Engineer: The site is largely an exposed face of β-strands, where greasy side chains lie beside small polar and acidic ones. How does a binder cover the first kind without leaving the second short of hydrogen bonds? The target is a zinc ribbon domain-containing protein from Gemmatimonadota, and the design is a 66-residue minibinder.

Target sequence: MSDLIGHCPNCQTSIRSDHPYAWCSKCGAPLPAELKAGLNLPATAKPVERKITGPQVGFRVFSSGMLSWEELFADAARFASSVGRDQLINISHSEDDNEGVVTVWYWR

Starting binder: GPPYAIDYLLEAHARRIGEKEQLLVFYFKKEGEDKVKSFIRLLKKQIEEASKITGIKFYVEFIFVN

Analyst: It has to match chemistry and shape position by position, here with a helix, three strands and some loops. Every structure and outcome we discuss comes from a prediction model, and none from an experiment. Each round compares one binder edit with the working design, the best so far.

Engineer: The opening round is I6E, in a loop where the binder's Ile6 rests against target Val61 and Ser63. What happens?

Analyst: The calculation sees no real difference, so Ile6 stays. Glu6 leaves Val61 but hydrogen-bonds to the backbone of Ser63, perhaps an even trade.

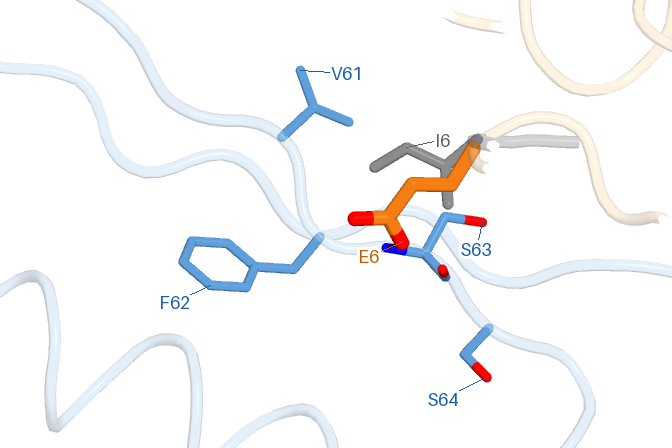
I6E near target Val61, Phe62, Ser63 and Ser64, with the old binder overlaid on the new pose, the old side chain gray, the new one orange and target residues blue. Only one of the repeated predictions is pictured each time, with dashes for its possible hydrogen bonds; a bond that most other predictions lack is treated as absent in the text.

Engineer: In the same loop, Tyr4 lies against target Ser64 and Gly65. What about Y4H?

Analyst: Predicted binding is about the same, and the edit is set aside. His4 stays beside Gly65 and hydrogen-bonds to its backbone, so the smaller ring seems an adequate substitute.

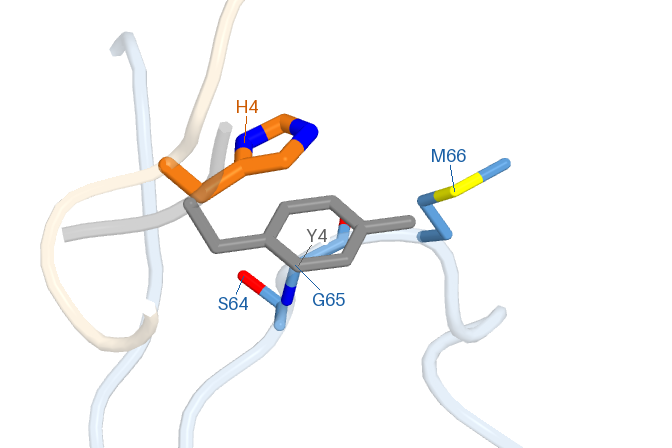
Y4H beside target Ser64, Gly65 and Met66, with the old binder overlaid.

Engineer: L23I changes a second-strand leucine that touches target Trp23. Does the branching matter?

Analyst: Not noticeably in the calculation, and Leu23 remains. Isoleucine meets the same tryptophan, presumably offering it a similar nonpolar surface.

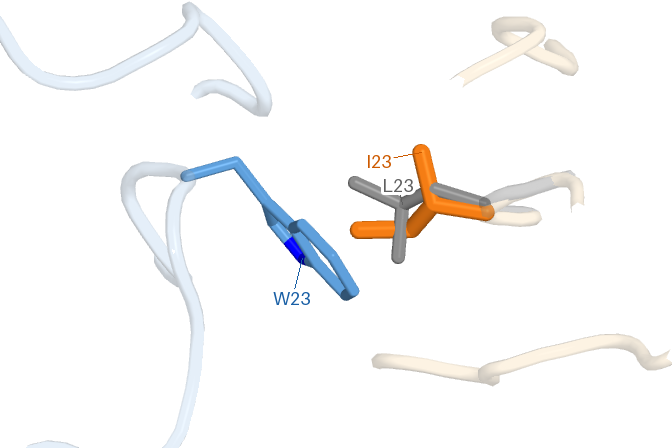
L23I next to target Trp23, with the old binder overlaid.

Engineer: On the helix, Ala50 sits against target Trp105. How does A50K fare?

Analyst: It is predicted to bind worse and is dropped. Lys50 still meets Trp105 and hydrogen-bonds to target Asn90 and Ser92, but the binder's Leu24 loses Trp105 and its Ile6 loses target Val61. The long, charged side chain may disturb a close fit by more than its hydrogen bonds repay.

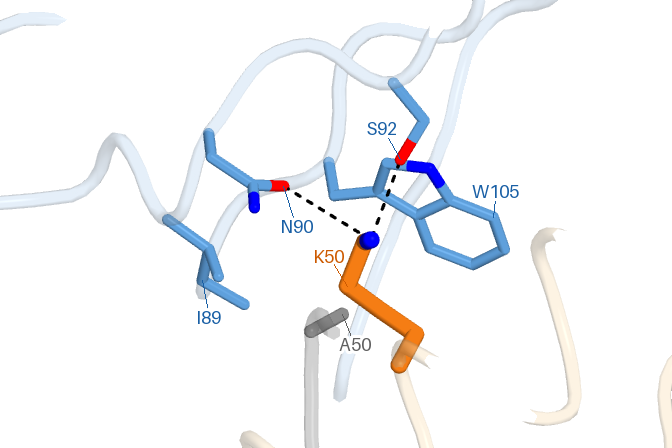
A50K among target Ile89, Asn90, Ser92 and Trp105.

Engineer: Its neighbor Glu49 only grazes target Asn90 and Ser92. What does E49D do?

Analyst: The prediction hardly moves, so Glu49 stays. Asp49 has no lasting contact with the target, and there was probably little to lose.

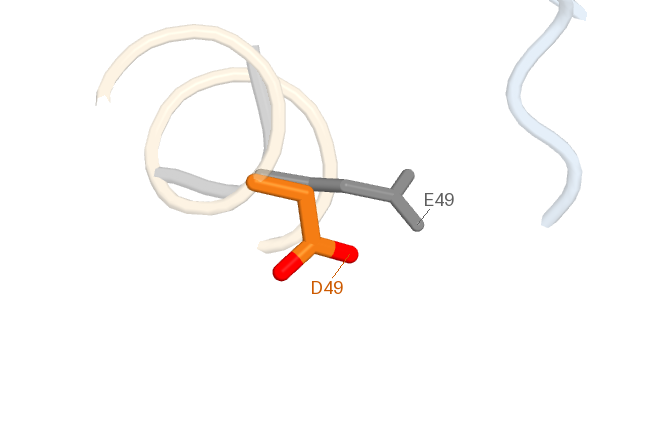
E49D with the old binder overlaid and no target residue near enough to draw.

Engineer: Y4T removes the ring that lies on target Ser64 and Gly65. What then?

Analyst: That is neutral in the calculation, and Tyr4 is retained. Thr4 merely brushes those residues. Taken with the histidine result, this suggests the ring contributes little.

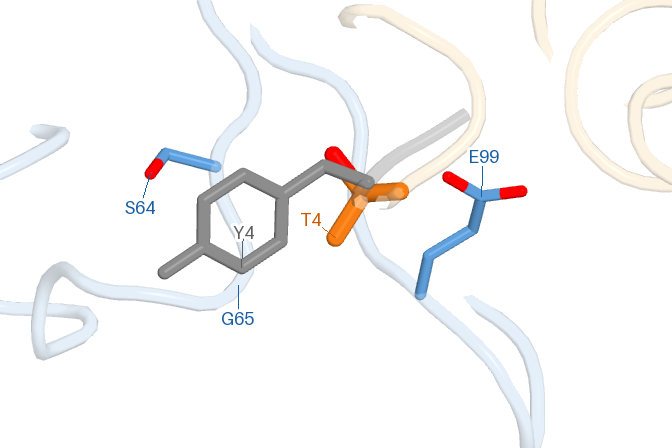
Y4T near target Ser64, Gly65 and Glu99, with the old binder overlaid.

Engineer: Next door, Ala5 scarcely reaches target Glu99. And A5I?

Analyst: It is neither favored nor disfavored, so the starting sequence is still the working design. Ile5 picks up target Gly65 while the binder's Tyr4 lets go of it, which looks like a reshuffling of loop contacts.

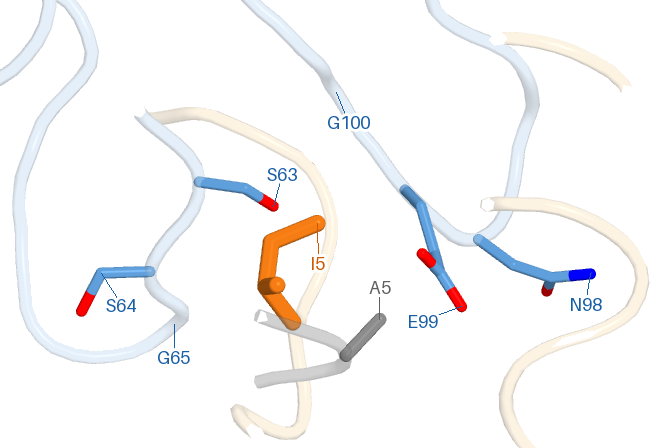
A5I near target Ser63 to Gly65 and Asn98 to Gly100, with the old binder overlaid.

Engineer: Leu42, on the helix, makes a backbone hydrogen bond to target Ser94 and touches Ser94, Glu95, Asp96, Glu99 and Val101. What comes of L42H?

Analyst: The calculation favors it, and it joins the working design. His42 keeps all those neighbors and hydrogen-bonds to Ser94 and Asp96, while the binder's Ser38 gains a bond to Glu99. This patch is mostly polar and acidic, so a ring that can both cover it and donate hydrogen bonds plausibly suits it better than leucine.

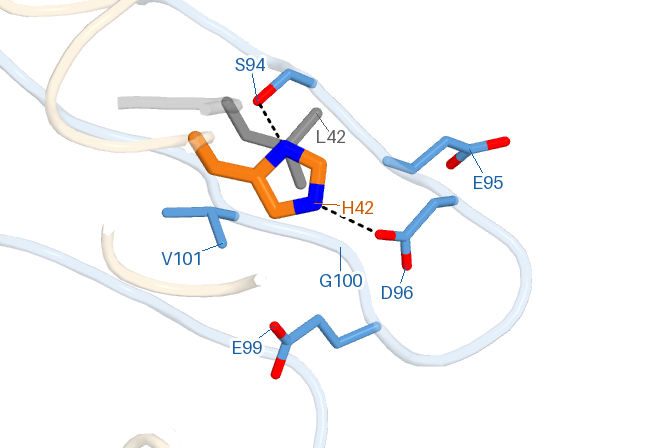
L42H among target Ser94, Glu95, Asp96, Glu99, Gly100 and Val101.

Engineer: L24V shortens a second-strand residue that contacts target Phe59 and Trp105. What is the verdict?

Analyst: It is predicted to bind better and is carried forward alongside His42. Val24 keeps Phe59 and gives up Trp105, while the binder's Arg16 gains a backbone hydrogen bond to target Gln56. Valine suits β-strands, and its compact, still nonpolar side chain may let the sheet settle better against the target.

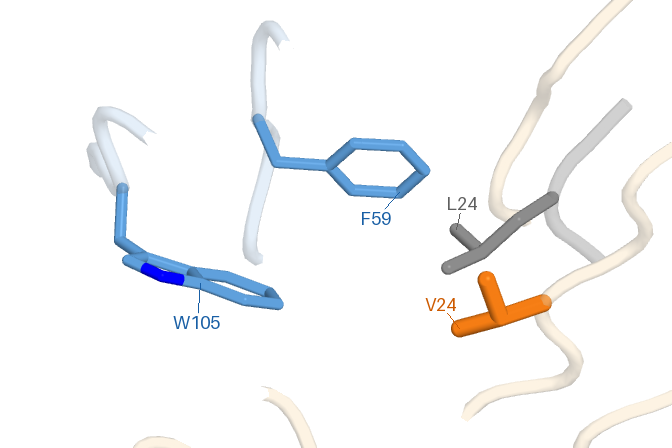
L24V beside target Phe59 and Trp105.

Engineer: In the third strand, the binder's Glu61 now touches target Tyr21 and hydrogen-bonds to it. How about E61D?

Analyst: The two come out about level in the calculation, and Glu61 stays. The shorter acid still bonds to Tyr21, which may be why little changes.

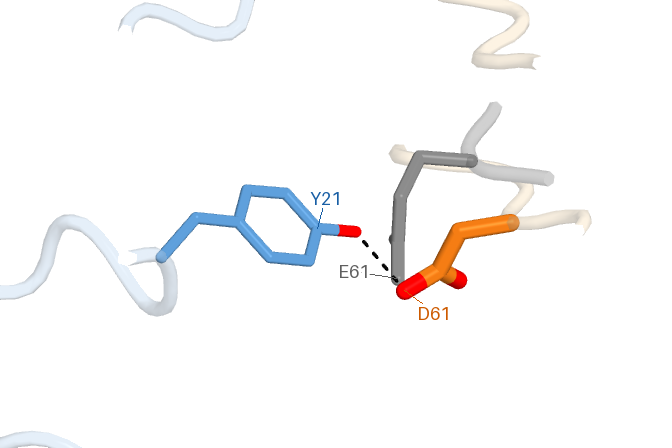
E61D next to target Tyr21.

Engineer: V24S puts a hydroxyl where the working design's valine meets target Phe59. How does that go?

Analyst: It is strongly disfavored by the calculation, so Val24 is kept. Ser24 hardly reaches Phe59, and backbone hydrogen bonds vanish between binder Ala14 and target Arg108, and between binder Arg16 and target Gln56. Shrinking apparently helps only while enough nonpolar surface remains to cover the aromatic ring.

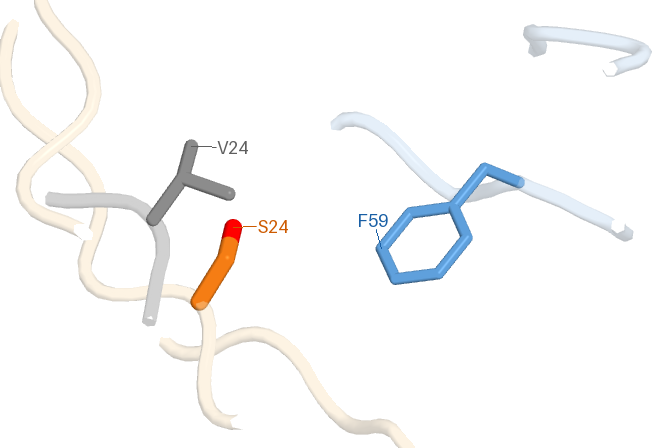
V24S beside target Phe59.

Engineer: Ala14, in the first strand, makes backbone hydrogen bonds to target Gln56 and Arg108. What does A14V bring?

Analyst: No appreciable change in predicted binding, and Ala14 remains. Val14 keeps the Gln56 bond and adds contact with Gln56 and target Phe59, but its Arg108 bond goes, as does the backbone bond from binder Arg16 to Gln56. The gains and losses may cancel.

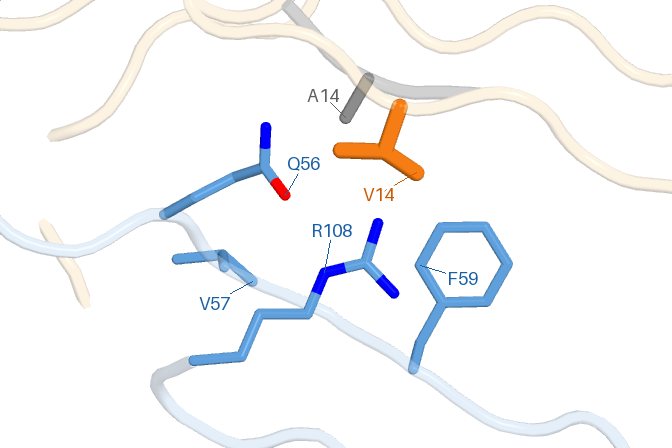
A14V among target Gln56, Val57, Phe59 and Arg108.

Engineer: That Arg16 lies along target Ile52 and Gln56, and hydrogen-bonds to the backbone of Gly54 and Pro55 as well as to Gln56. What about R16W?

Analyst: Predicted binding is far worse, and the edit is discarded. Trp16 retains most of those contacts, but both it and binder Ala14 lose their backbone bonds to Gln56. A rigid, bulky ring may keep the first strand from lying properly along the target.

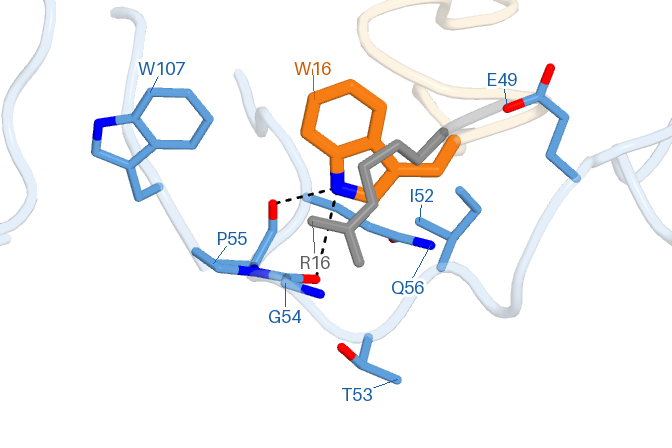
R16W near target Glu49, Ile52 to Gln56, and Trp107.

Engineer: The binder's Phe39, on the helix, covers target Val61, Ser63, Glu99 and Val101, with a backbone hydrogen bond to Glu99. What follows from F39N?

Analyst: The calculation disfavors it, so Phe39 stays. Asn39 bonds to Glu99 and still touches Val101, but no longer reaches Val61 or Ser63. A small amide is probably a poor replacement for a ring spanning those valines.

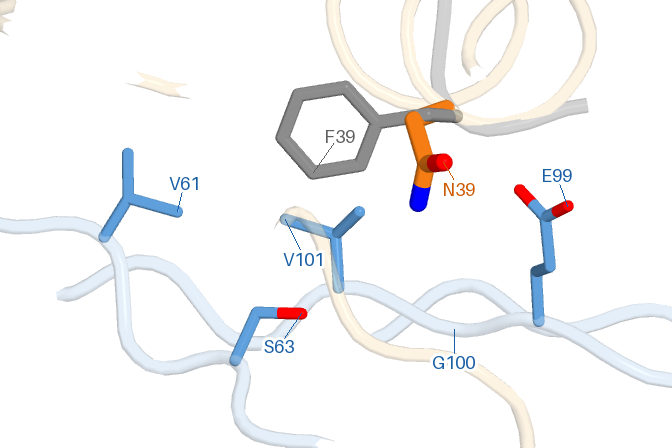
F39N among target Val61, Ser63, Glu99, Gly100 and Val101.

Engineer: Gln46, also on the helix, touches target Ser92 and His93 and hydrogen-bonds to Ser92, Ser94, Thr103 and the Val101 backbone. How does Q46H compare?

Analyst: It is favored by the calculation and enters the working design, joining Val24 and His42. His46 bonds to Ser94, including its backbone, and to Thr103, and it lies against Ser92, His93, Val101, Val102 and Thr103. Binder Glu49 takes over the bond to Ser92, though the salt bridge from binder Arg41 to target Asp96 is lost. The flat ring likely covers more of the strands while still satisfying their hydroxyls.

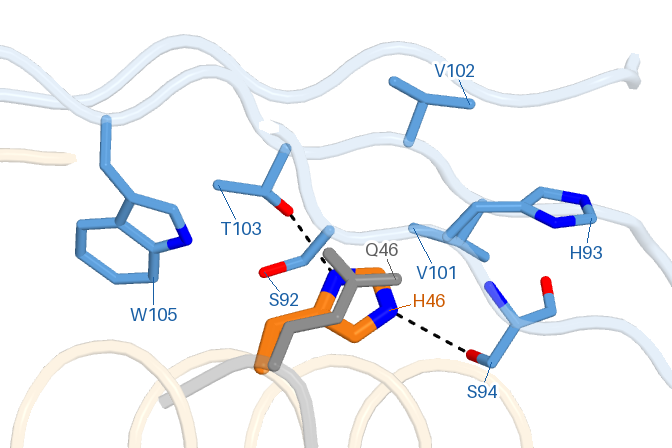
Q46H among target Ser92 to Ser94, Val101 to Thr103, and Trp105.

Engineer: Arg16 still lies on target Ile52 and Gln56, now bonding to the backbone of Thr53 and Pro55 as well as to Gln56. What happens with R16S?

Analyst: It is predicted to bind about as well, and Arg16 is retained. Ser16 makes only glancing contact, while the salt bridge between binder Arg41 and target Asp96 returns. Arginine's contacts thus seem dispensable, which points to bulk as the trouble with tryptophan.

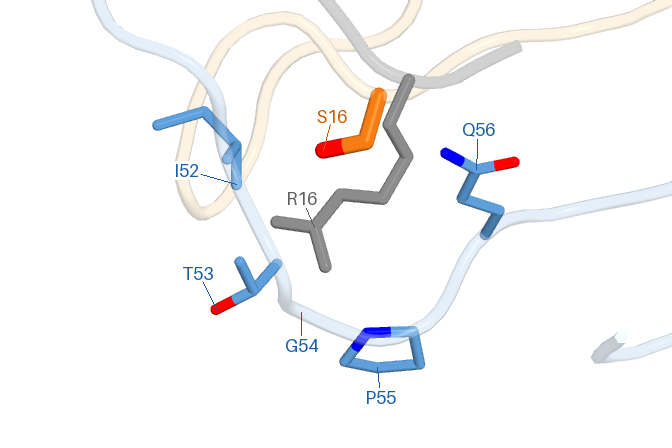
R16S near target Ile52, Thr53, Gly54, Pro55 and Gln56.

Engineer: F58W enlarges a third-strand ring that rests on target Val57. What is the result?

Analyst: The calculation disfavors it heavily, and Phe58 stays. Trp58 keeps Val57 and also reaches target Trp105, but binder Ala14 loses its backbone bond to target Gln56 and binder Arg16 its bond to target Thr53. The larger ring may crowd this spot and displace the first strand.

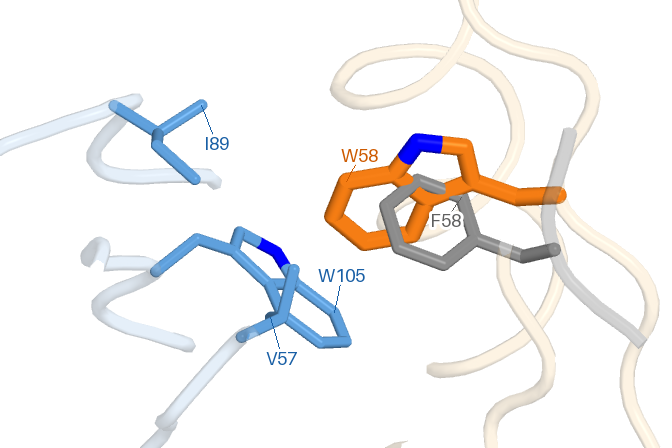
F58W among target Val57, Ile89 and Trp105.

Engineer: The binder's Glu61 hydrogen-bonds to target Tyr21 and touches both it and Ser25. What does E61I do?

Analyst: Predicted binding is essentially unchanged, so the edit is not adopted. Ile61 contacts target Ala29 instead, and the binder shifts its pose. The acid appears unnecessary, although the shift makes this hard to read as a simple local swap.

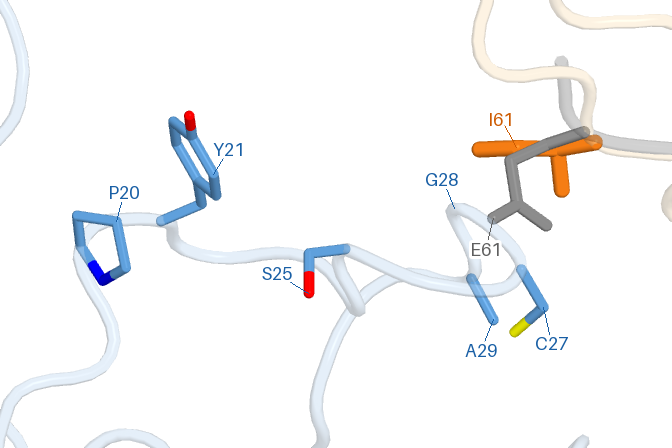
E61I near target Pro20, Tyr21, Ser25, Cys27, Gly28 and Ala29.

Engineer: On the helix, Leu43 meets target Val61. How does L43R fare?

Analyst: It is predicted to bind much worse, and Leu43 is kept. Arg43 touches target Val61 and Val101 and hydrogen-bonds to Thr103, while binder Ser38 and Phe39 lose contacts with target Glu99. Burying a charge beside valines probably costs far more than that hydrogen bond returns.

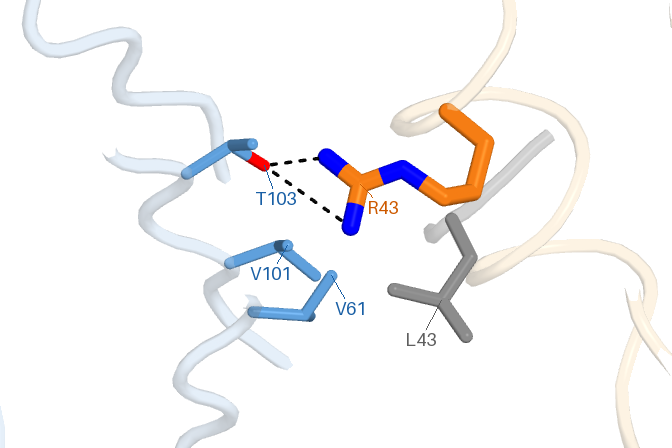
L43R among target Val61, Val101 and Thr103.

Engineer: Which design comes out best overall?

Analyst: The one carrying L24V, L42H and Q46H. It is predicted to bind far better than the start, and its modelled interface is a confident one.

Final binder: GPPYAIDYLLEAHARRIGEKEQLVVFYFKKEGEDKVKSFIRHLKKHIEEASKITGIKFYVEFIFVN

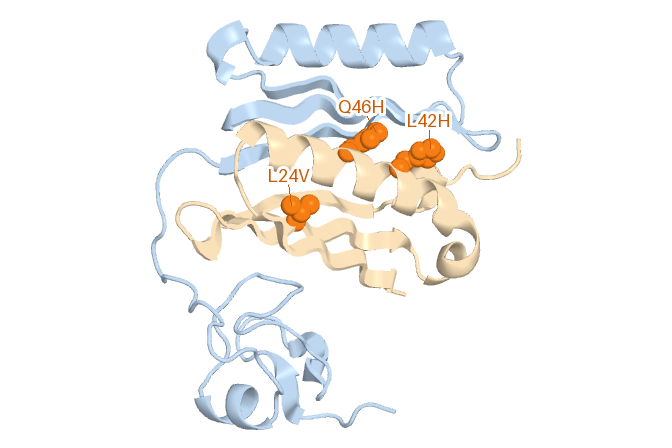
The final complex, with the target pale blue, the binder pale orange and the side chains that differ from the start as orange spheres.

Engineer: So what does this target want from a binder?

Analyst: The predictions favor nonpolar side chains of the right size over the hydrophobic part of the site. On the binder, that means compact Val24 against target Phe59, Phe39 and Leu43 over target Val61, Phe58 against target Val57, and small Ala50 against target Trp105. Over the polar stretch around target Ser92, Ser94, Asp96 and Thr103, they favor histidines at binder positions 42 and 46, which combine flat contact with hydrogen bonding. They also tend to favor designs that keep binder Ala14 bonded through its backbone to target Gln56.

Binder positions 4, 5, 6, 14, 23, 49 and 61 tolerate the substitutions tried, and position 16 accepts serine. What the predictions disfavor is tryptophan at binder position 16 or 58, a small polar residue at 24 or 39, and a long, positively charged one at 43 or 50, even when it brings new hydrogen bonds.